User: The target is a WGR domain-containing protein from Piscirickettsia.

Target sequence: MANTTQDWLTLTWEKRSDSYRIHLEEDLFGQWWLTRVKTINGKKEIKKDACENYQAGIKRIGHIKYHYEKLGFVLA

Starting minibinder: MSKKEEEYVERVLEEILRENPELRRMWKAIRDFYKRNGIDLDVLWREILKVVEEMSKKSGKLTREVISEAFIEFFREQAREHPEIFKEFLLN

Predicted complex (target, then binder):
Amino acid sequence: MANTTQDWLTLTWEKRSDSYRIHLEEDLFGQWWLTRVKTINGKKEIKKDACENYQAGIKRIGHIKYHYEKLGFVLA
Amino acid sequence: MSKKEEEYVERVLEEILRENPELRRMWKAIRDFYKRNGIDLDVLWREILKVVEEMSKKSGKLTREVISEAFIEFFREQAREHPEIFKEFLLN
Repeated sequence: MANTTQDWLTLTWEKRSDSYRIHLEEDLFGQWWLTRVKTINGKKEIKKDACENYQAGIKRIGHIKYHYEKLGFVLA
Repeated sequence: MSKKEEEYVERVLEEILRENPELRRMWKAIRDFYKRNGIDLDVLWREILKVVEEMSKKSGKLTREVISEAFIEFFREQAREHPEIFKEFLLN
């Protein structure tokens, strides 16, 4: 099945009760944003960062994936 | 409209697009049309805010429902004025 658009993306990695969630979306004016929600030991942190474009957002998500899976997190 | 009201409208519209992929595709088509024609996206934004403001004045409120109706009306206006934007969607 072919994907022809830059779709918004939400992914969650989990390890026991800890989690790391990302959401990549485009605002009304075409600026891409990466929202990151880290929940470790019940403490929640939220950060939202501008991305230069969709591909930059996907690249950053790739680095996040590599990092957390190396730490034993599993994609939910 | 005040700056705070505009920020509220922006937030509501983003929520609507998050919940409705079809509207998201239509919005992107309109934005791309403006960009292709060299029209500043600030113009696009001002135009939709004008529709929101008109409907808000008519109802006496600036609610999520009013903003949603204004957004749909804006799409209808765009479809009337520039049917080529939505050609792909209308054929399905």

Expert: Every structure and binding effect discussed here is predicted, not measured.

User: What does R31Q+R36K+W45F+F75V do to the binder in the first round?

Expert: Computed binding goes down. These mutations in helices 2, 3 and 4 leave the binder, like the starting design, without a reliable placement on the target, so contacts cannot explain the drop. The starting design remains the baseline.

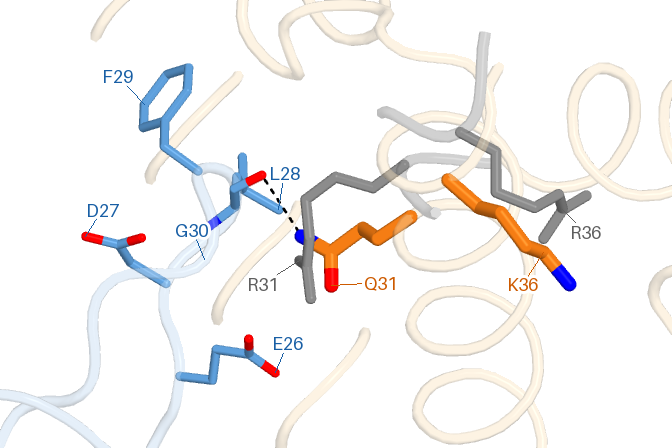
R31Q+R36K near target residues Glu26 to Gly30, with old side chains in gray, new ones in orange and the target's residues in blue. Dashes in these pictures mark polar contacts in a single prediction; a bond that most other predictions lack is treated as absent in the text.

User: What about R31M+K61S?

Expert: This variant is inferior by the score and is dropped. It removes positive charges from helix 2 and a loop, but how it sits on the target is still uncertain.

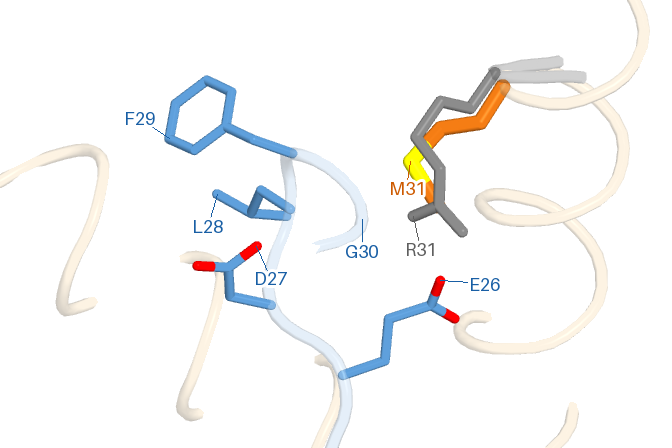
R31M beside target residues Glu26 to Gly30.

User: And L13I+R24F+L41V+W45E?

Expert: It is a poorer predicted binder, so the baseline stands. The mutations span the first three helices, and again there is no dependable interface to interpret.

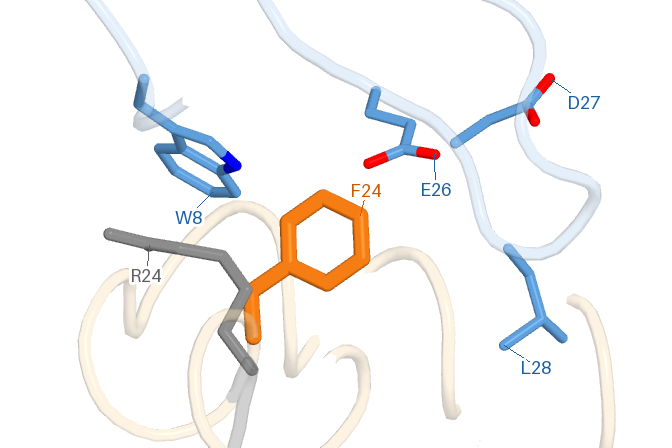
R24F with the target's Trp8, Glu26, Asp27 and Leu28.

User: How does E10V+P21K fare?

Expert: Computed binding goes up, making this the baseline. A credible pose emerges: the binder's Val10, in helix 1, rests against target Leu28, and its Lys21, in helix 2, forms a salt bridge with target Asp7. The nonpolar contact, the charge pair or the removal of a helical proline could each help, but this round cannot separate them.

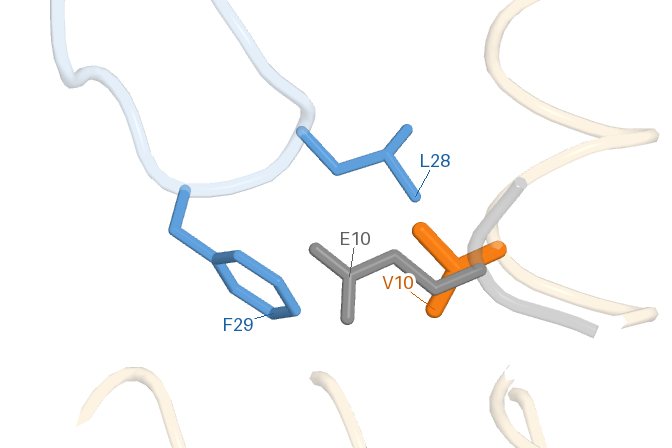
E10V beside the target's Leu28 and Phe29.

User: What happens with E14M?

Expert: The result is a far better predicted binder and is carried forward. In helix 1, Glu14 lay against target Leu28, whereas Met14 also reaches target Trp8 and Asp27. A flexible, uncharged side chain probably suits these hydrophobic residues and avoids putting a negative charge near the aspartate.

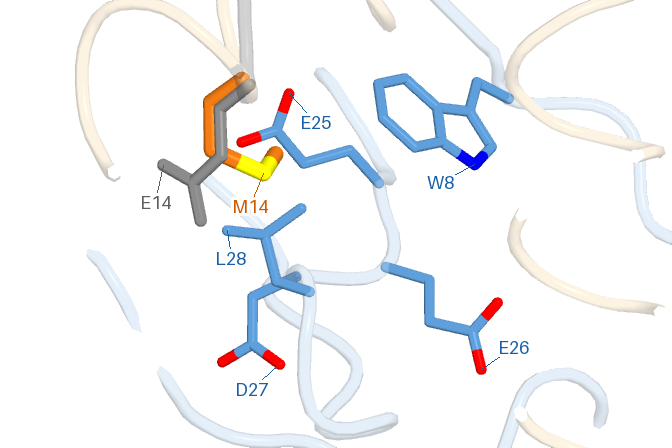
E14M among target residues Trp8 and Glu25 to Leu28.

User: What comes of R18K+K21R+R31N+L41F?

Expert: Computed binding goes down sharply, and the set is discarded. Binder position 18 keeps touching target Trp8 but loses its salt bridge to Glu25. The binder's Arg31 paired with target Glu26, hydrogen-bonded to the Leu28 backbone and lay against Phe29 and Gly30; its replacement only grazes Leu28.

These losses plausibly outweigh the closer packing of binder Phe41 and a new bridge from binder Arg24 to target Asp7, with which position 21 still pairs.

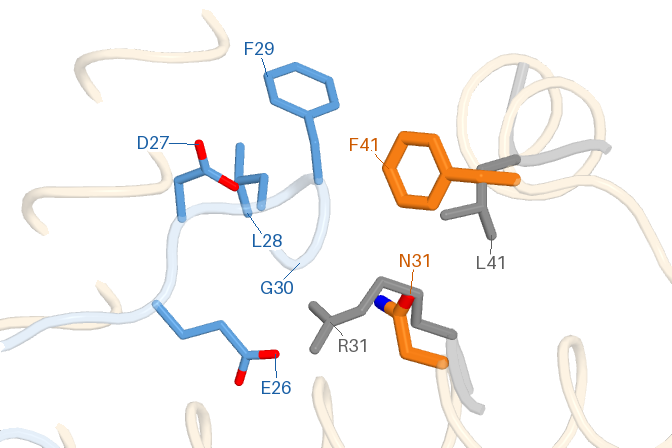
R31N+L41F with target residues Glu26 to Gly30.

User: What does L13S do alone?

Expert: It makes the design inferior by the score, so Leu13 stays in helix 1. Serine still contacts target Leu28, but a small polar side chain probably covers that leucine less well.

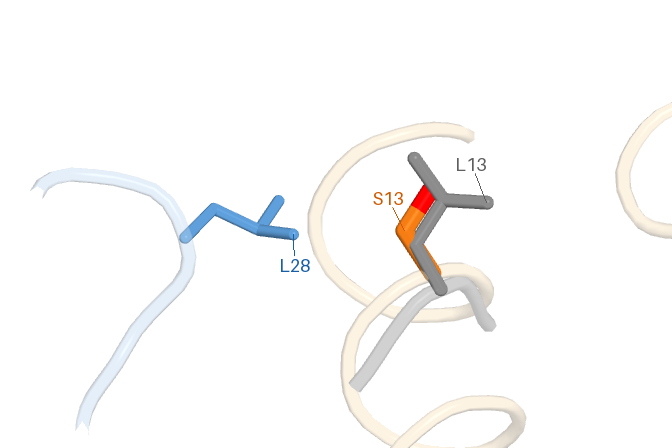
L13S next to the target's Leu28.

User: And W27R?

Expert: This is a much poorer predicted binder, and the baseline holds. In helix 2, Trp27 leaned on target Leu28 and hydrogen-bonded to its backbone. Arginine bridges to target Glu26 and bonds to the Asp27 and Leu28 backbone, but gives up the packing.

The pose also moves, and the binder loses its Lys28 bridge to target Glu26 and its Arg31 bond to target Leu28. The arginine may be displacing its neighbors' interactions.

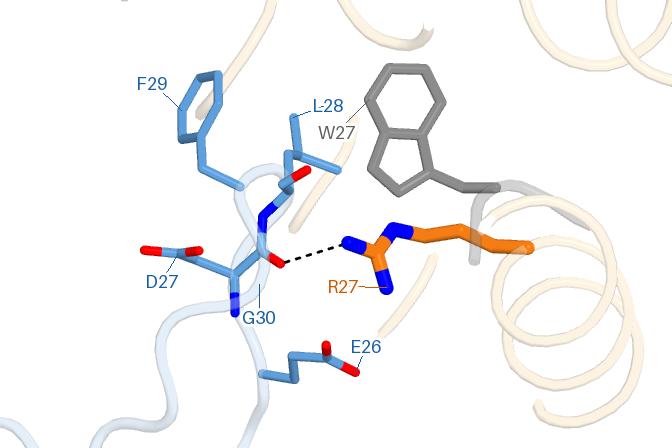
W27R facing target residues Glu26 to Gly30.

User: How about K28N, one position along?

Expert: Computed binding goes down steeply, so it is not kept. The binder's Lys28 formed a salt bridge with target Glu26, which the shorter, neutral asparagine hardly reaches. The bridge from binder Lys21 to target Asp7 also disappears, and binder Arg18 comes near the like-charged target Lys48. Poorer charge matching is a likely cause.

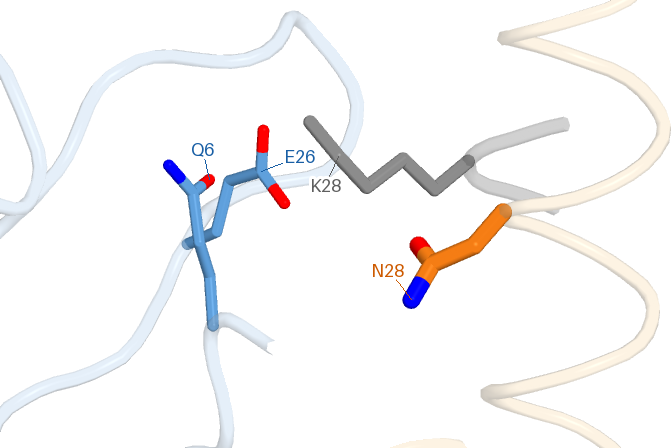
K28N with the target's Gln6 and Glu26.

User: What does the pair W27R+W45F give?

Expert: It is far inferior by the score and is set aside. Both binder tryptophans touched target Leu28, and Trp45, in helix 3, also met target Phe29. The variant has no trustworthy pose, perhaps because too little packing remains around that loop.

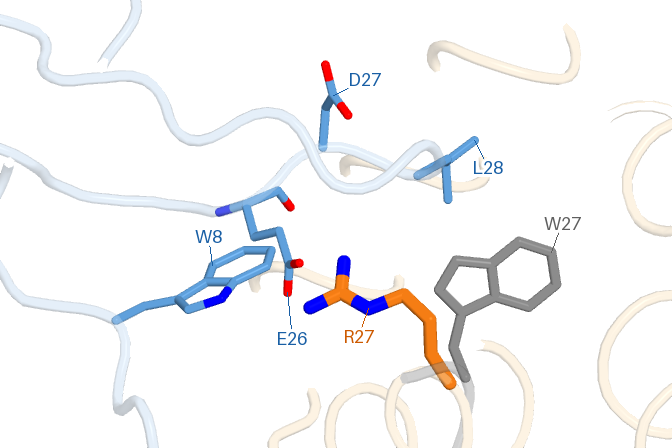
W27R, overlaid on the baseline's pose, with target Trp8 and Glu26 to Leu28.

User: And V10A+L13M+K28G+R31I?

Expert: Computed binding goes down a long way, leaving the baseline unchanged. The binder's Val10 and Leu13 contacted target Leu28, while its Lys28 and Arg31 both paired with target Glu26. Removing those charges may matter, but the variant cannot be placed reliably enough to tell.

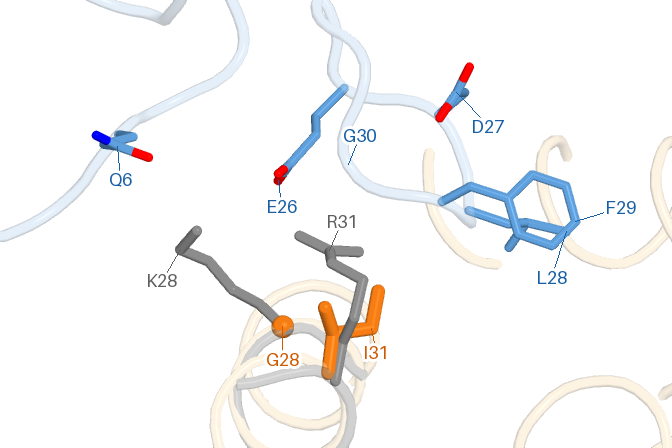
K28G+R31I, superimposed on the baseline's pose, near target Gln6 and Glu26 to Gly30.

User: What is the outcome of V10E+L23A+W27R+D42R?

Expert: This design is superior by the score and becomes the baseline. Binder Arg27 bridges to target Glu26 and bonds to the Asp27 and Leu28 backbone, this time preserving the packing on Leu28 that tryptophan provided. The binder's restored Glu10 touches target Phe29 as well as Leu28, and its Arg42, in helix 3, meets Phe29 where aspartate had no lasting contact. Binder position 23 has no consistent partner before or after.

Elsewhere, binder Arg24 gains a bridge to target Asp7, Lys28 trades target Glu26 for Thr5, and Arg31 loses its backbone bond and its contact with target Phe29. Since W27R alone lowers computed binding, its effect seems to depend on the accompanying mutations, though which of them matters is unresolved.

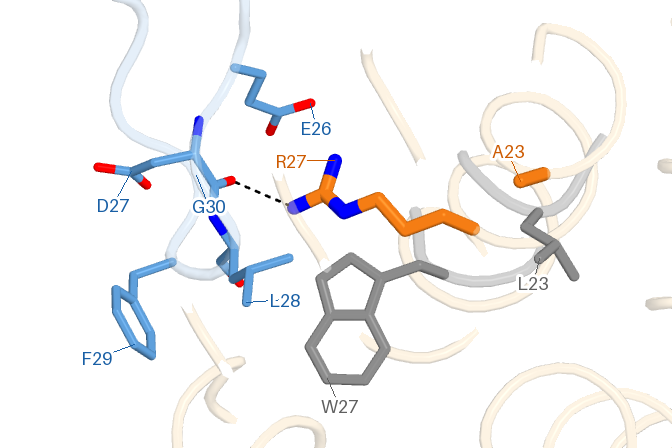
L23A+W27R with target residues Glu26 to Gly30.

User: What does R27L do from there?

Expert: It yields a far poorer predicted binder, so Arg27 is retained. Leucine can form neither arginine's salt bridge nor its hydrogen bonds, and merely brushes target Leu28. Binder Arg31 picks up a bond to the target's Asp27 backbone, but binder positions 10, 24 and 28 all lose contacts. This suggests that Arg27 helps hold the wider interface in place.

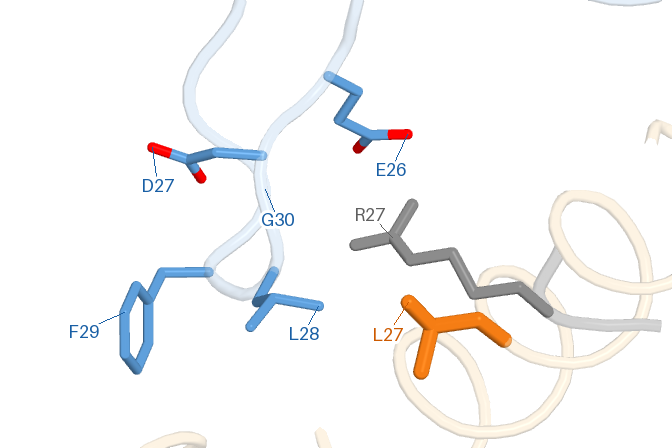
R27L opposite target residues Glu26 to Gly30.

User: How does E10L+L17Y+R18I+N92S turn out?

Expert: By the score it is greatly inferior, and it is dropped. In the baseline, binder Leu17 and Arg18 sit against target Trp8, with the arginine also bridging to Glu25. Binder Glu10 meets target Leu28 and Phe29, while the terminal Asn92 skims target Thr5. Disturbing helix 1 may be the cause, but no convincing pose remains to show it.

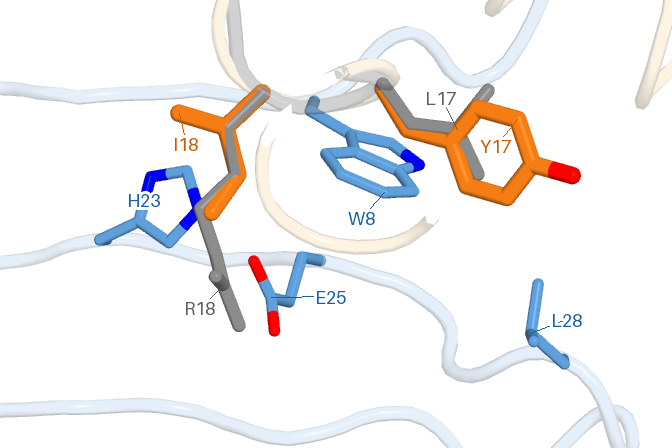
L17Y+R18I, laid onto the baseline's pose, with target Trp8, His23, Glu25 and Leu28.

User: And L17K+R18K+K28W+R42H?

Expert: Computed binding goes down heavily, and the baseline stays. The replaced residues contacted the target's Trp8, Glu25, Thr5 and Phe29. A charge at binder position 17 or extra bulk at 28 could be unwelcome, although the variant's uncertain placement leaves that open.

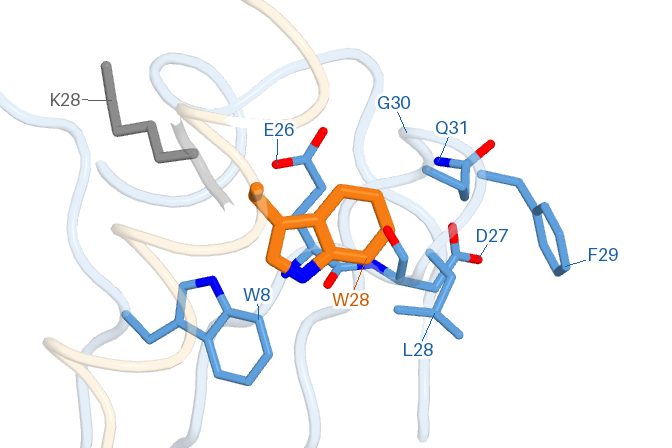
K28W, overlaid on the baseline's pose, near target Trp8 and Glu26 to Gln31.

User: What about L17V+R24H?

Expert: The pair makes a much poorer predicted binder and is not adopted. Both positions still touch target Trp8, but binder His24 offers target Asp7 a hydrogen bond in place of a salt bridge, and binder Arg27 loses its bond to the target's Leu28 backbone. Reduced charge and shorter reach may both contribute.

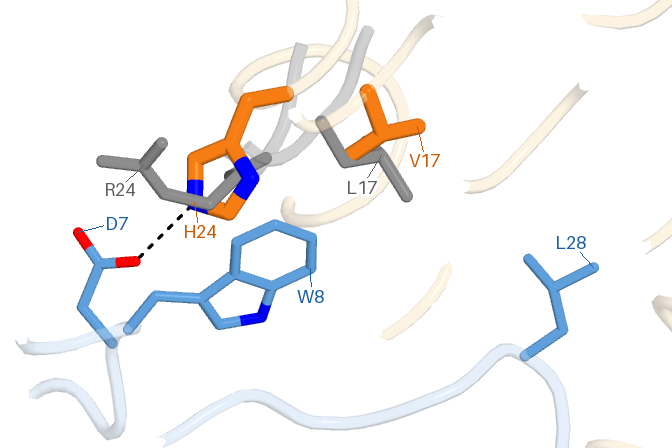
L17V+R24H beside the target's Asp7, Trp8 and Leu28.

User: What follows from L13A+M14F+R18M+R27Y?

Expert: That variant is far inferior by the score and is rejected. It removes the binder arginines that paired with target Glu25 and Glu26, shrinks a side chain lying on target Leu28, and swaps the binder's flexible Met14 for a rigid ring. With no reliable pose, the blame cannot be assigned.

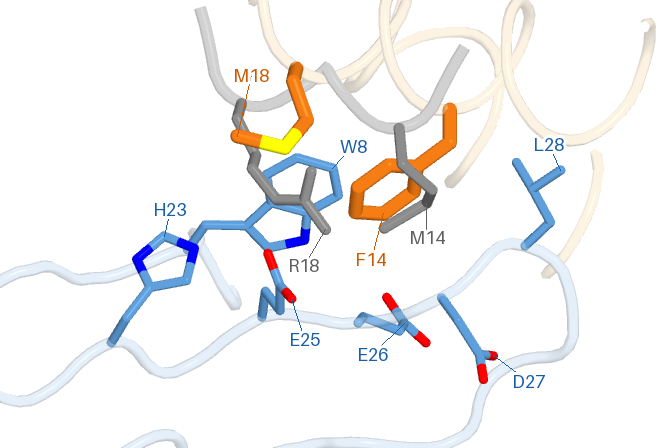
M14F+R18M, superimposed on the baseline's pose, with target Trp8, His23 and Glu25 to Leu28.

User: Which design is best overall?

Expert: The baseline set by V10E+L23A+W27R+D42R. It differs from the start by E14M+P21K+L23A+W27R+D42R and is a far better predicted binder, with a confidently modelled interface.

Final sequence: MSKKEEEYVERVLMEILRENKEARRMRKAIRDFYKRNGIDLRVLWREILKVVEEMSKKSGKLTREVISEAFIEFFREQAREHPEIFKEFLLN

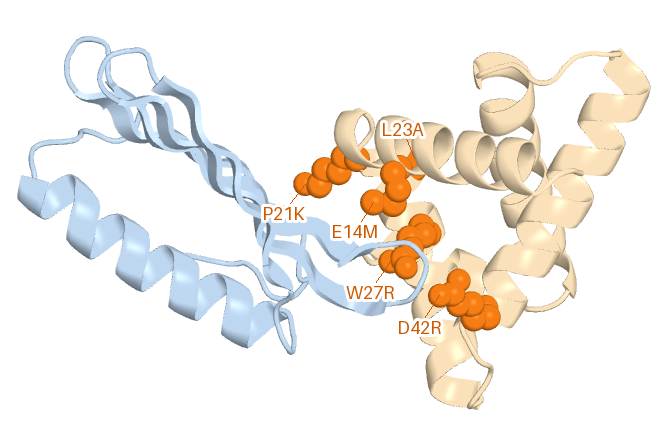
The whole final complex, with the target in pale blue, the binder in pale orange and side chains that differ from the start as orange spheres.

User: So what does this target want from a binder?

Expert: The predictions favor covering the target's hydrophobic loop residues. On the binder, Met14 and Leu17 meet target Trp8; Leu13, Met14 and Trp45 meet target Leu28; and Leu41, Arg42 and Trp45 meet target Phe29, with binder Glu10 touching both of the latter two target residues. Single mutations best support a flexible nonpolar side chain at 14 and leucine over serine at 13.

Around that patch, they favor long, positive side chains: binder Arg18 for target Glu25, Arg24 for target Asp7, and Arg27 and Arg31 for target Glu26, with Arg27 also bonding to the target's backbone. They argue against shortening or neutralizing these residues, or putting asparagine at binder position 28, though the evidence at 18, 24 and 31 comes only from combined mutations. They also caution against adding a salt bridge at the expense of packing and neighboring bonds, since Arg27 is favored only where it also rests against target Leu28.